# Side-chain swaps in a nanobody designed against a type 11 methyltransferase

The starting design was a 119-residue nanobody (VHH) directed at a type 11 methyltransferase from Eubacteriales, or possibly one domain of it. All structures and outcomes here came from a computational model and, though plausible, were not verified by measurement.

Target: MEDVISQGAKVLKPKGRFYMVHRPFRLAEIMSLMVKYRIEPKRMRLVYPYVQKEPNMVLIEGLRGGNSRMTVEKPLIVYKQPGVYTEEILEIYGQERKK

Starting nanobody: QVQLVESGGGLVQAGGSLRLSCAASGSIIFPLMQGWYRQAPGKQRELVATIPIFGETSYADSVKGRFTISRDNAKNTVYLQMNSLKPEDTAVYYCRHILQLILGYEYYWGQGTQVTVSS

This is the structural model for those sequences.
């Protein structure tokens, strides 16, 4: 974990953006390491398999040299019910067929 | 910025096999769906195979049982194993990624690799 964030910080341009995807159970560690290496966490989005379940992924955007203030975006919910995608996922996947 | 580079195309006799590779480079990303498309001369680009992050792989009916899509996350590479090739499989093959950003989605195409199947 630390090596990935440390190396990311070394290659970022001033005000460069850093993106990471991970399991949510390491979120506190990820945020702490980003701040340690001066990549300010700016936005995050949690990914849920179902609205009633724990999230299984977190998307994080950081800004090198950014000011403190983080936005937690609306969740990405994958399924309405088993085997049935939400409208957001259907729109993403459906664009494949129209192109 | 993500770049997709296909490789593994070429000329092969009917009944033969090829393995296509699609290597991705660039920023760390969340691949919602990765896949392969093909375009034969004079035809529209068509979906061949998909490997979504959620759900199961899928295949066009014309390639089921002959083609297999797979992914190596450590190498950021998606593969298409093509067996029992037929002349109608002749096309330019393109890989495609749909990547989730925090706000929205990005769609990337490779430049394509030619597959030619001779009888």
């Amino acid at each position: 974990m630390e090596d990935v964030i440390s190396q990311g910080a070394k290659v970022l341009k001033p005000k460069g953006r850093f993106y990471m995807v991970h399991r949510p159970f390491r979120l506190a560690e990820i945020m702490s390491l980003m701040v340690k290496y001066r990549i300010e966490p700016k936005r995050m989005r949690l990914v849920y398999p179902y609205v009633q379940k724990e999230p299984n992924m977190v998307l994080i955007e950081g800004l090198r040299g950014g000011n403190s203030r983080m936005t937690v975006e609306k969740p990405l919910i994958v399924y309405k019910q088993p085997g049935v995608y939400t409208e957001e996922i259907l729109e993403i996947y459906g664009q494949e067929r129209k192109k | 910025q993500v770049q997709l580079v296909e490789s593994g195309g070429g000329l092969v006799q009917a009944g033969g096999s090829l393995r296509l590779s699609c290597a991705a480079s660039g920023s760390i990303i969340f691949p919602l769906m990765q896949g392969w498309y093909r375009q034969a001369p004079g035809k529209q680009r068509e979906l061949v195979a998909t490997i979504p992050i959620f759900g199961e792989t899928s295949y066009a009916d014309s390639v089921k049982g002959r083609f297999t899509i797979s992914r190596d996350n450590a190498k950021n590479t998606v593969y298409l194993q093509m067996n029992s090739l037929k002349p109608e499989d002749t096309a330019v093959y393109y890989c495609r990624h749909i990547l989730q950003l925090i706000l929205g989605y990005e769609y990337y195409w490779g430049q394509g690799t030619q597959v030619t199947v001779s009888s």

Residues were numbered sequentially along each chain, not by an antibody scheme. The nanobody's F30 (CDR1) and its Q100 and I102 (CDR3) lay on the target's strands around L59. Its L32, M33, Y37, R96 and I98 gathered along the target helix bearing I92, Y93 and E96, while CDR2 reached the target loops at V78, Y79 and Y85. Each variant was made from, and compared with, the best design so far.

## 1. P52→R

P52, in CDR2, rested against the target's Y93. The variant was a better predicted binder and was carried forward. Arginine kept that contact and added a salt bridge to the target's E96, while neighboring I53 gained a backbone hydrogen bond to Y93. A long, positive side chain probably suited an aromatic ring near an acid.

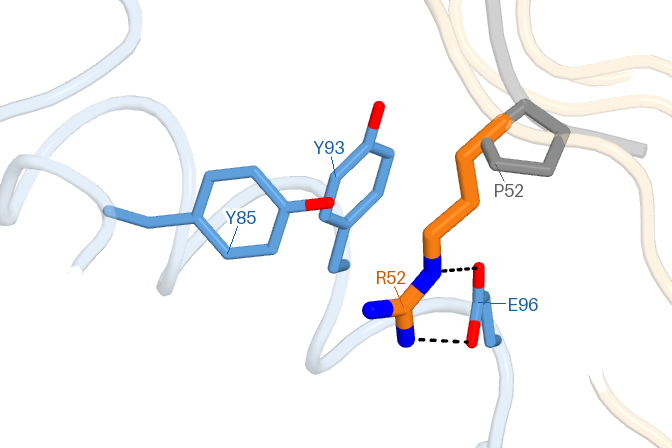
P52→R beside target Y85, Y93 and E96, with the old side chain gray, the new one orange and target residues blue. Here and below, any dashes link polar atoms that lie close in one sampled model; the text follows the consensus of the predictions, so the two can differ.

## 2. E56→R + I98→R

E56 (CDR2) hydrogen-bonded to the target's Y79 and Y85, and I98 (CDR3) only grazed its I92, Q95 and E96. The pair gave a far poorer predicted binder, which the model could not place reliably. Lost tyrosine bonds or crowding at the helix might have been responsible, but neither swap was tested alone.

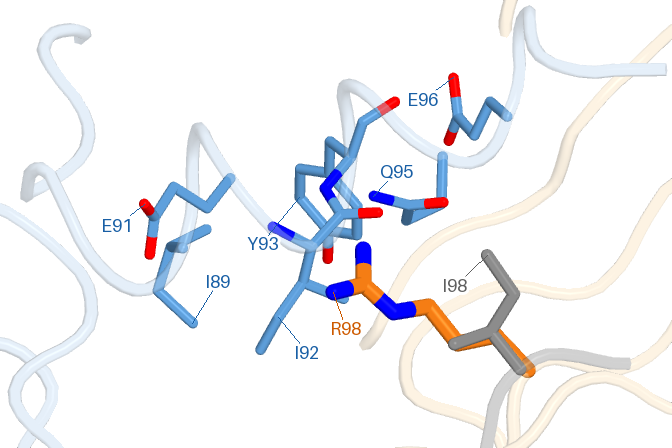
I98→R near target I92, Q95 and E96, with the variant laid onto the earlier design's pose.

## 3. R52→S

R52 lay against the target's Y93 and paired with its E96. With serine, the nanobody was a far poorer predicted binder and its placement became uncertain. A short, neutral side chain presumably could not replace arginine's reach and charge.

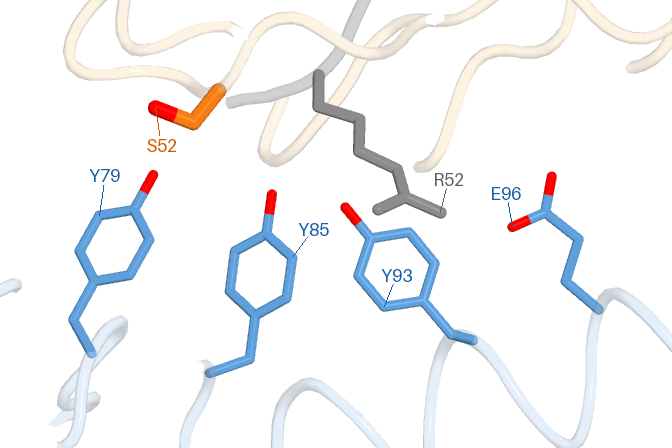
R52→S with target Y79, Y85, Y93 and E96.

## 4. M33→I

M33, in CDR1, nestled against the target's Y93 and E96. Isoleucine made a poorer predicted binder, without a dependable binding geometry. Its early branch may have fitted the helix less well than flexible, unbranched methionine.

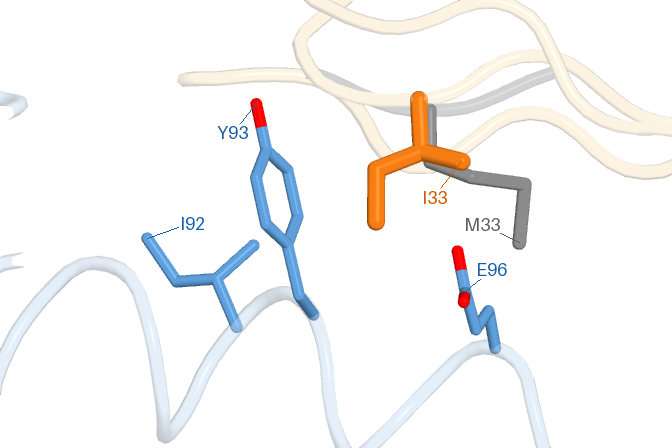
M33→I beside target I92, Y93 and E96.

## 5. R96→G

The nanobody's R96, at the base of CDR3, hydrogen-bonded to the backbone of the target's Q95. The result was a poorer predicted binder whose orientation was unresolved. Glycine removed the side chain's hydrogen-bond donors and may also have loosened the loop.

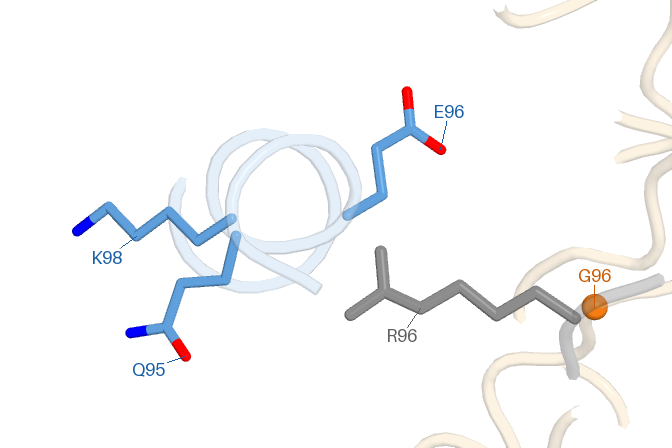
R96→G near target Q95, E96 and K98.

## 6. Q100→L

Q100, in CDR3, touched the target's L76. This swap yielded a better predicted binder and was kept. Leucine contacted both L59 and L76 of the target, and this nonpolar patch probably favored a hydrocarbon over a polar amide.

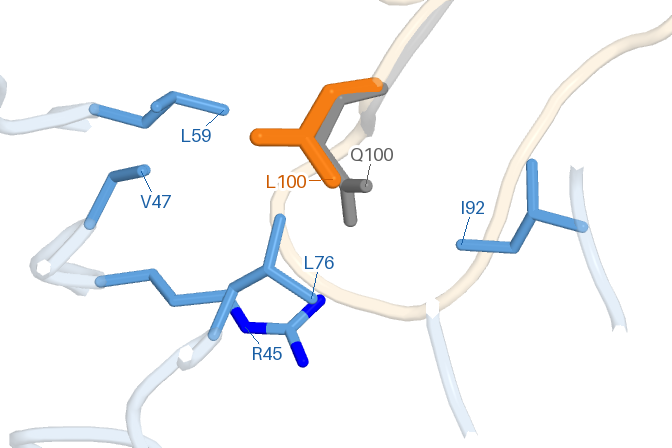
Q100→L among target V47, L59, L76 and I92.

## 7. I53→L + I102→V

I53 (CDR2) leaned on the target's V78 and made a backbone hydrogen bond to its Y93. I102 (CDR3) covered the target's R43, M44, L59, I60 and E61. Together the swaps produced a far poorer predicted binder. Valine retained those contacts, whereas leucine hardly reached V78 or Y93, which suggested, without proving, that position 53 was the cause.

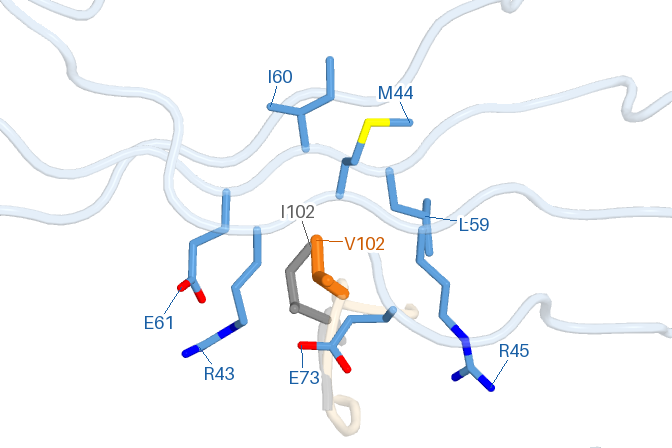
I102→V against target R43, M44, L59, I60 and E61.

## 8. R96→K

The nanobody's R96 now rested on the target's E96 and hydrogen-bonded to the backbone of its K99. Lysine gave a comparable predicted binder, so arginine stayed. It bonded instead to the target backbone at Q95 and K98, suggesting that either long, positive donor could serve.

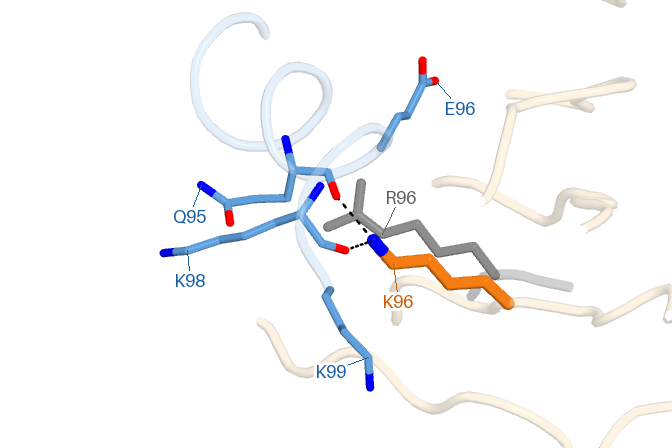
R96→K with target Q95, E96, K98 and K99.

## 9. R52→K

In the best design so far, R52 contacted the target's Y93 but no longer formed its salt bridge. The variant was neither a better nor a poorer predicted binder and was not adopted. Lysine also lay against Y93, so length and perhaps charge seemed to matter more than a particular ion pair.

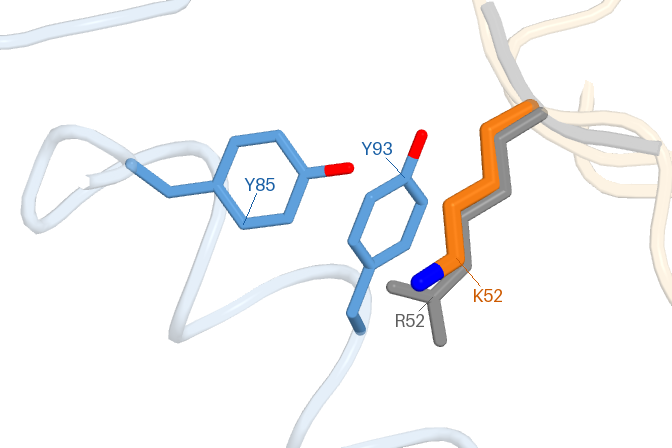
R52→K beside target Y85 and Y93.

## 10. F54→Y + Y107→R

F54 (CDR2) sat among the target's P49, V78 and Y79, while Y107 (CDR3) touched its K99. A better predicted binder resulted, and both swaps were carried forward. Y54 preserved the ring contacts and added a hydrogen bond to the target's N56. R107 formed a salt bridge with the target's E96 and hydrogen bonds to its Q95 and I92 backbone. Either set of polar contacts could have supplied the gain.

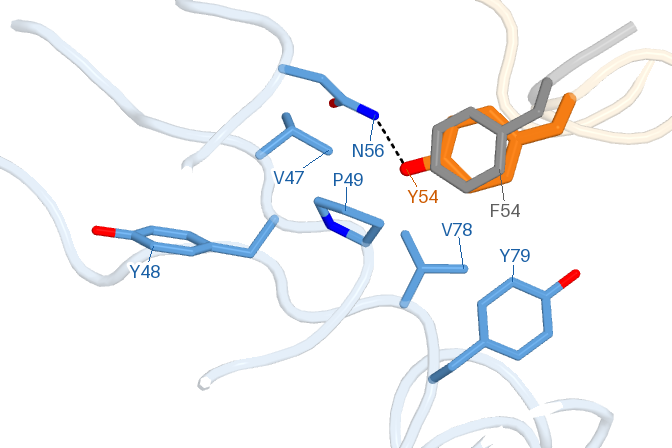
F54→Y among target P49, N56, V78 and Y79.

## 11. L100→P + L101→I

In CDR3, L100 bridged the target's L59 and L76, and the backbone of L101 hydrogen-bonded to its R45. This combination was a poorer predicted binder. P100 met the target's M57 and L59 but left L76, I101 lost the R45 bond, and the nanobody's F30 slipped off V47 and L59. Proline may have distorted the loop, although the two effects were not separated.

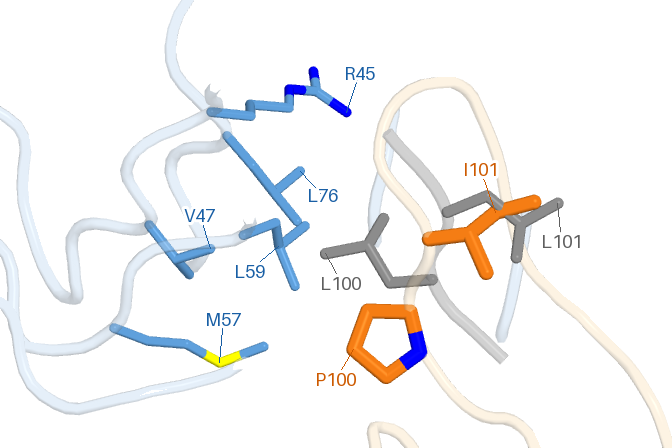
L100→P + L101→I near target R45, M57, L59 and L76.

## 12. R52→T

R52 still lay on the target's Y93, close to the like charge of its R97. Threonine left the nanobody a far poorer predicted binder. It scarcely reached the target's Y85 and Y93, and neighboring I53 lost contact with V78. As with serine, a short, neutral residue apparently could not support CDR2 here.

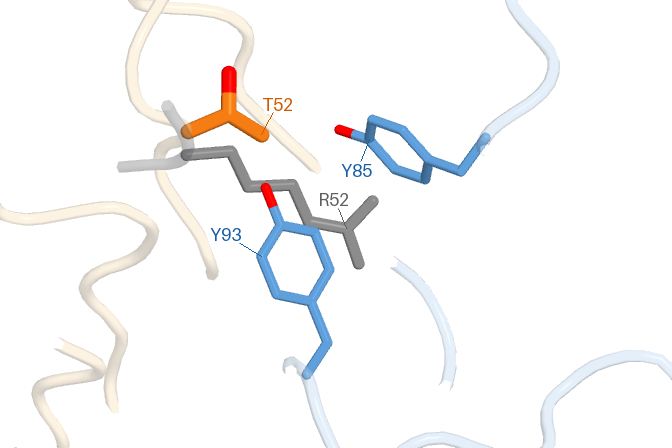
R52→T beside target Y85 and Y93.

## 13. I28→G

I28, in CDR1, pressed against the target's V21. The glycine variant was a better predicted binder and became the best design so far. G28 only skimmed the target's Y19, M20 and V21, so the contacts did not explain the gain.

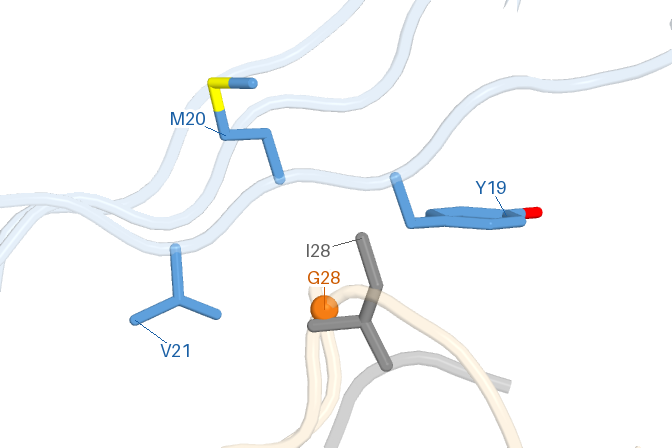
I28→G near target Y19, M20 and V21.

## 14. I102→V

I102 still spanned the target's R43, M44, L59, I60 and E61. Valine alone made an essentially equivalent predicted binder, and isoleucine was retained. Only its contact with E61 was lost. This tolerance, though seen in a later design, pointed further toward I53→L as the problem in variant 7.

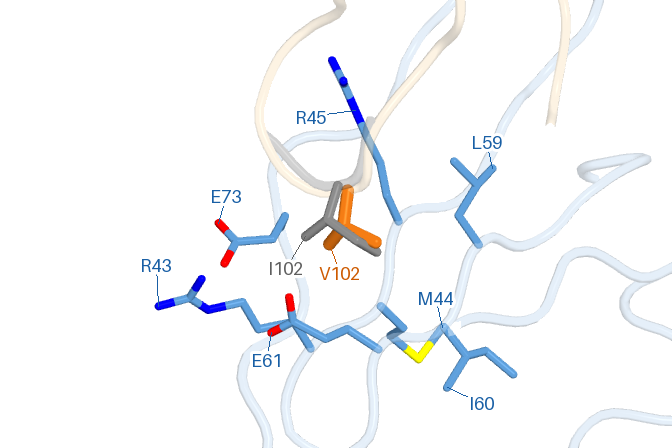
I102→V with target R43, M44, L59, I60 and E61.

## 15. F30→H

F30, in CDR1, covered the target's V21, V47, M57 and L59. The swap gave a poorer predicted binder. Histidine held only M57, probably because its smaller, more polar ring matched this hydrophobic patch badly.

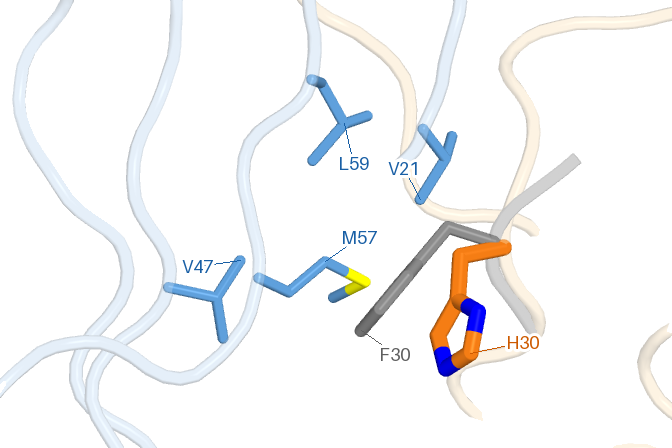
F30→H over target V21, V47, M57 and L59.

## 16. L101→F

L101 engaged the target's R45 through a backbone hydrogen bond. The variant was about as good a predicted binder, and leucine stayed. Phenylalanine kept that bond without adding contacts of its own, suggesting that the main chain did the work here.

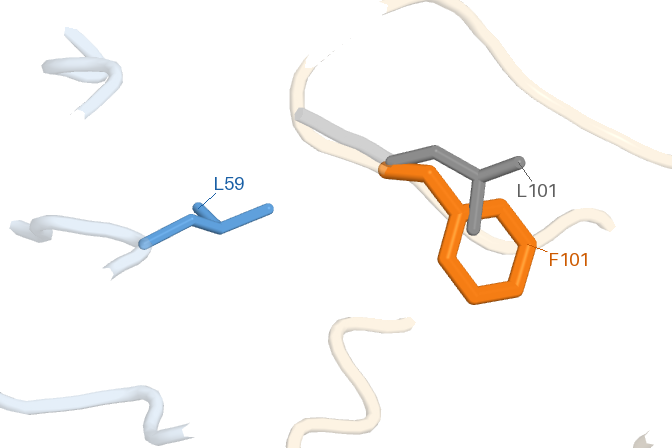
L101→F near target L59.

## 17. G28→T + L101→Y

G28 lay at the fringe of the target's Y19, M20 and V21, and L101 bonded to its R45 through the backbone. The pair was a similar predicted binder and was not kept. T28 regained contact with V21, and Y101 preserved the bond. Both positions appeared to allow some variety, though opposing effects could have canceled.

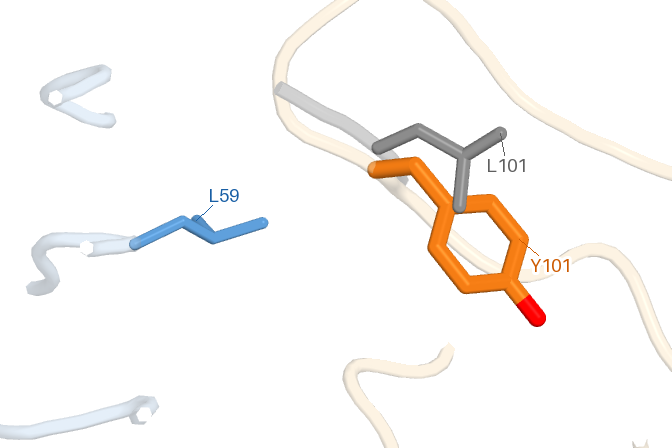
L101→Y near target L59.

## The resulting design and the target's preferences

The overall best design, variant 13, carried I28→G + P52→R + F54→Y + Q100→L + Y107→R. It was a far better predicted binder than the starting nanobody, with a confidently modeled interface.

Final nanobody: QVQLVESGGGLVQAGGSLRLSCAASGSGIFPLMQGWYRQAPGKQRELVATIRIYGETSYADSVKGRFTISRDNAKNTVYLQMNSLKPEDTAVYYCRHILLLILGYERYWGQGTQVTVSS

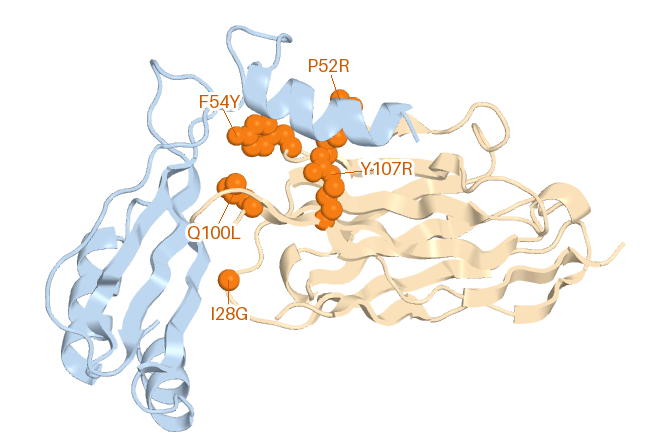
The whole final complex, with the target pale blue, the nanobody pale orange and side chains that differ from the start as orange spheres.

On the target's strands and nearby L76, the predictions favored nonpolar nanobody residues: phenylalanine at 30, leucine at 100, and isoleucine or valine at 102. Position 101 contributed through its backbone and accepted aromatic rings, while glycine was preferred to isoleucine at 28.

Along the target's helix, they favored methionine at nanobody position 33 and a long, positive side chain at both 52 and 96. Arginine at 107, facing the target's E96, helped as part of a pair with tyrosine at 54. The nanobody's I53 and E56 held the target's V78 and Y79.

The predictions argued against short, neutral residues at 52, glycine at 96, isoleucine at 33 and histidine at 30. Leucine at 53, proline at 100 with isoleucine at 101, and arginines at 56 and 98 were also best avoided, although those judgments rested on paired swaps.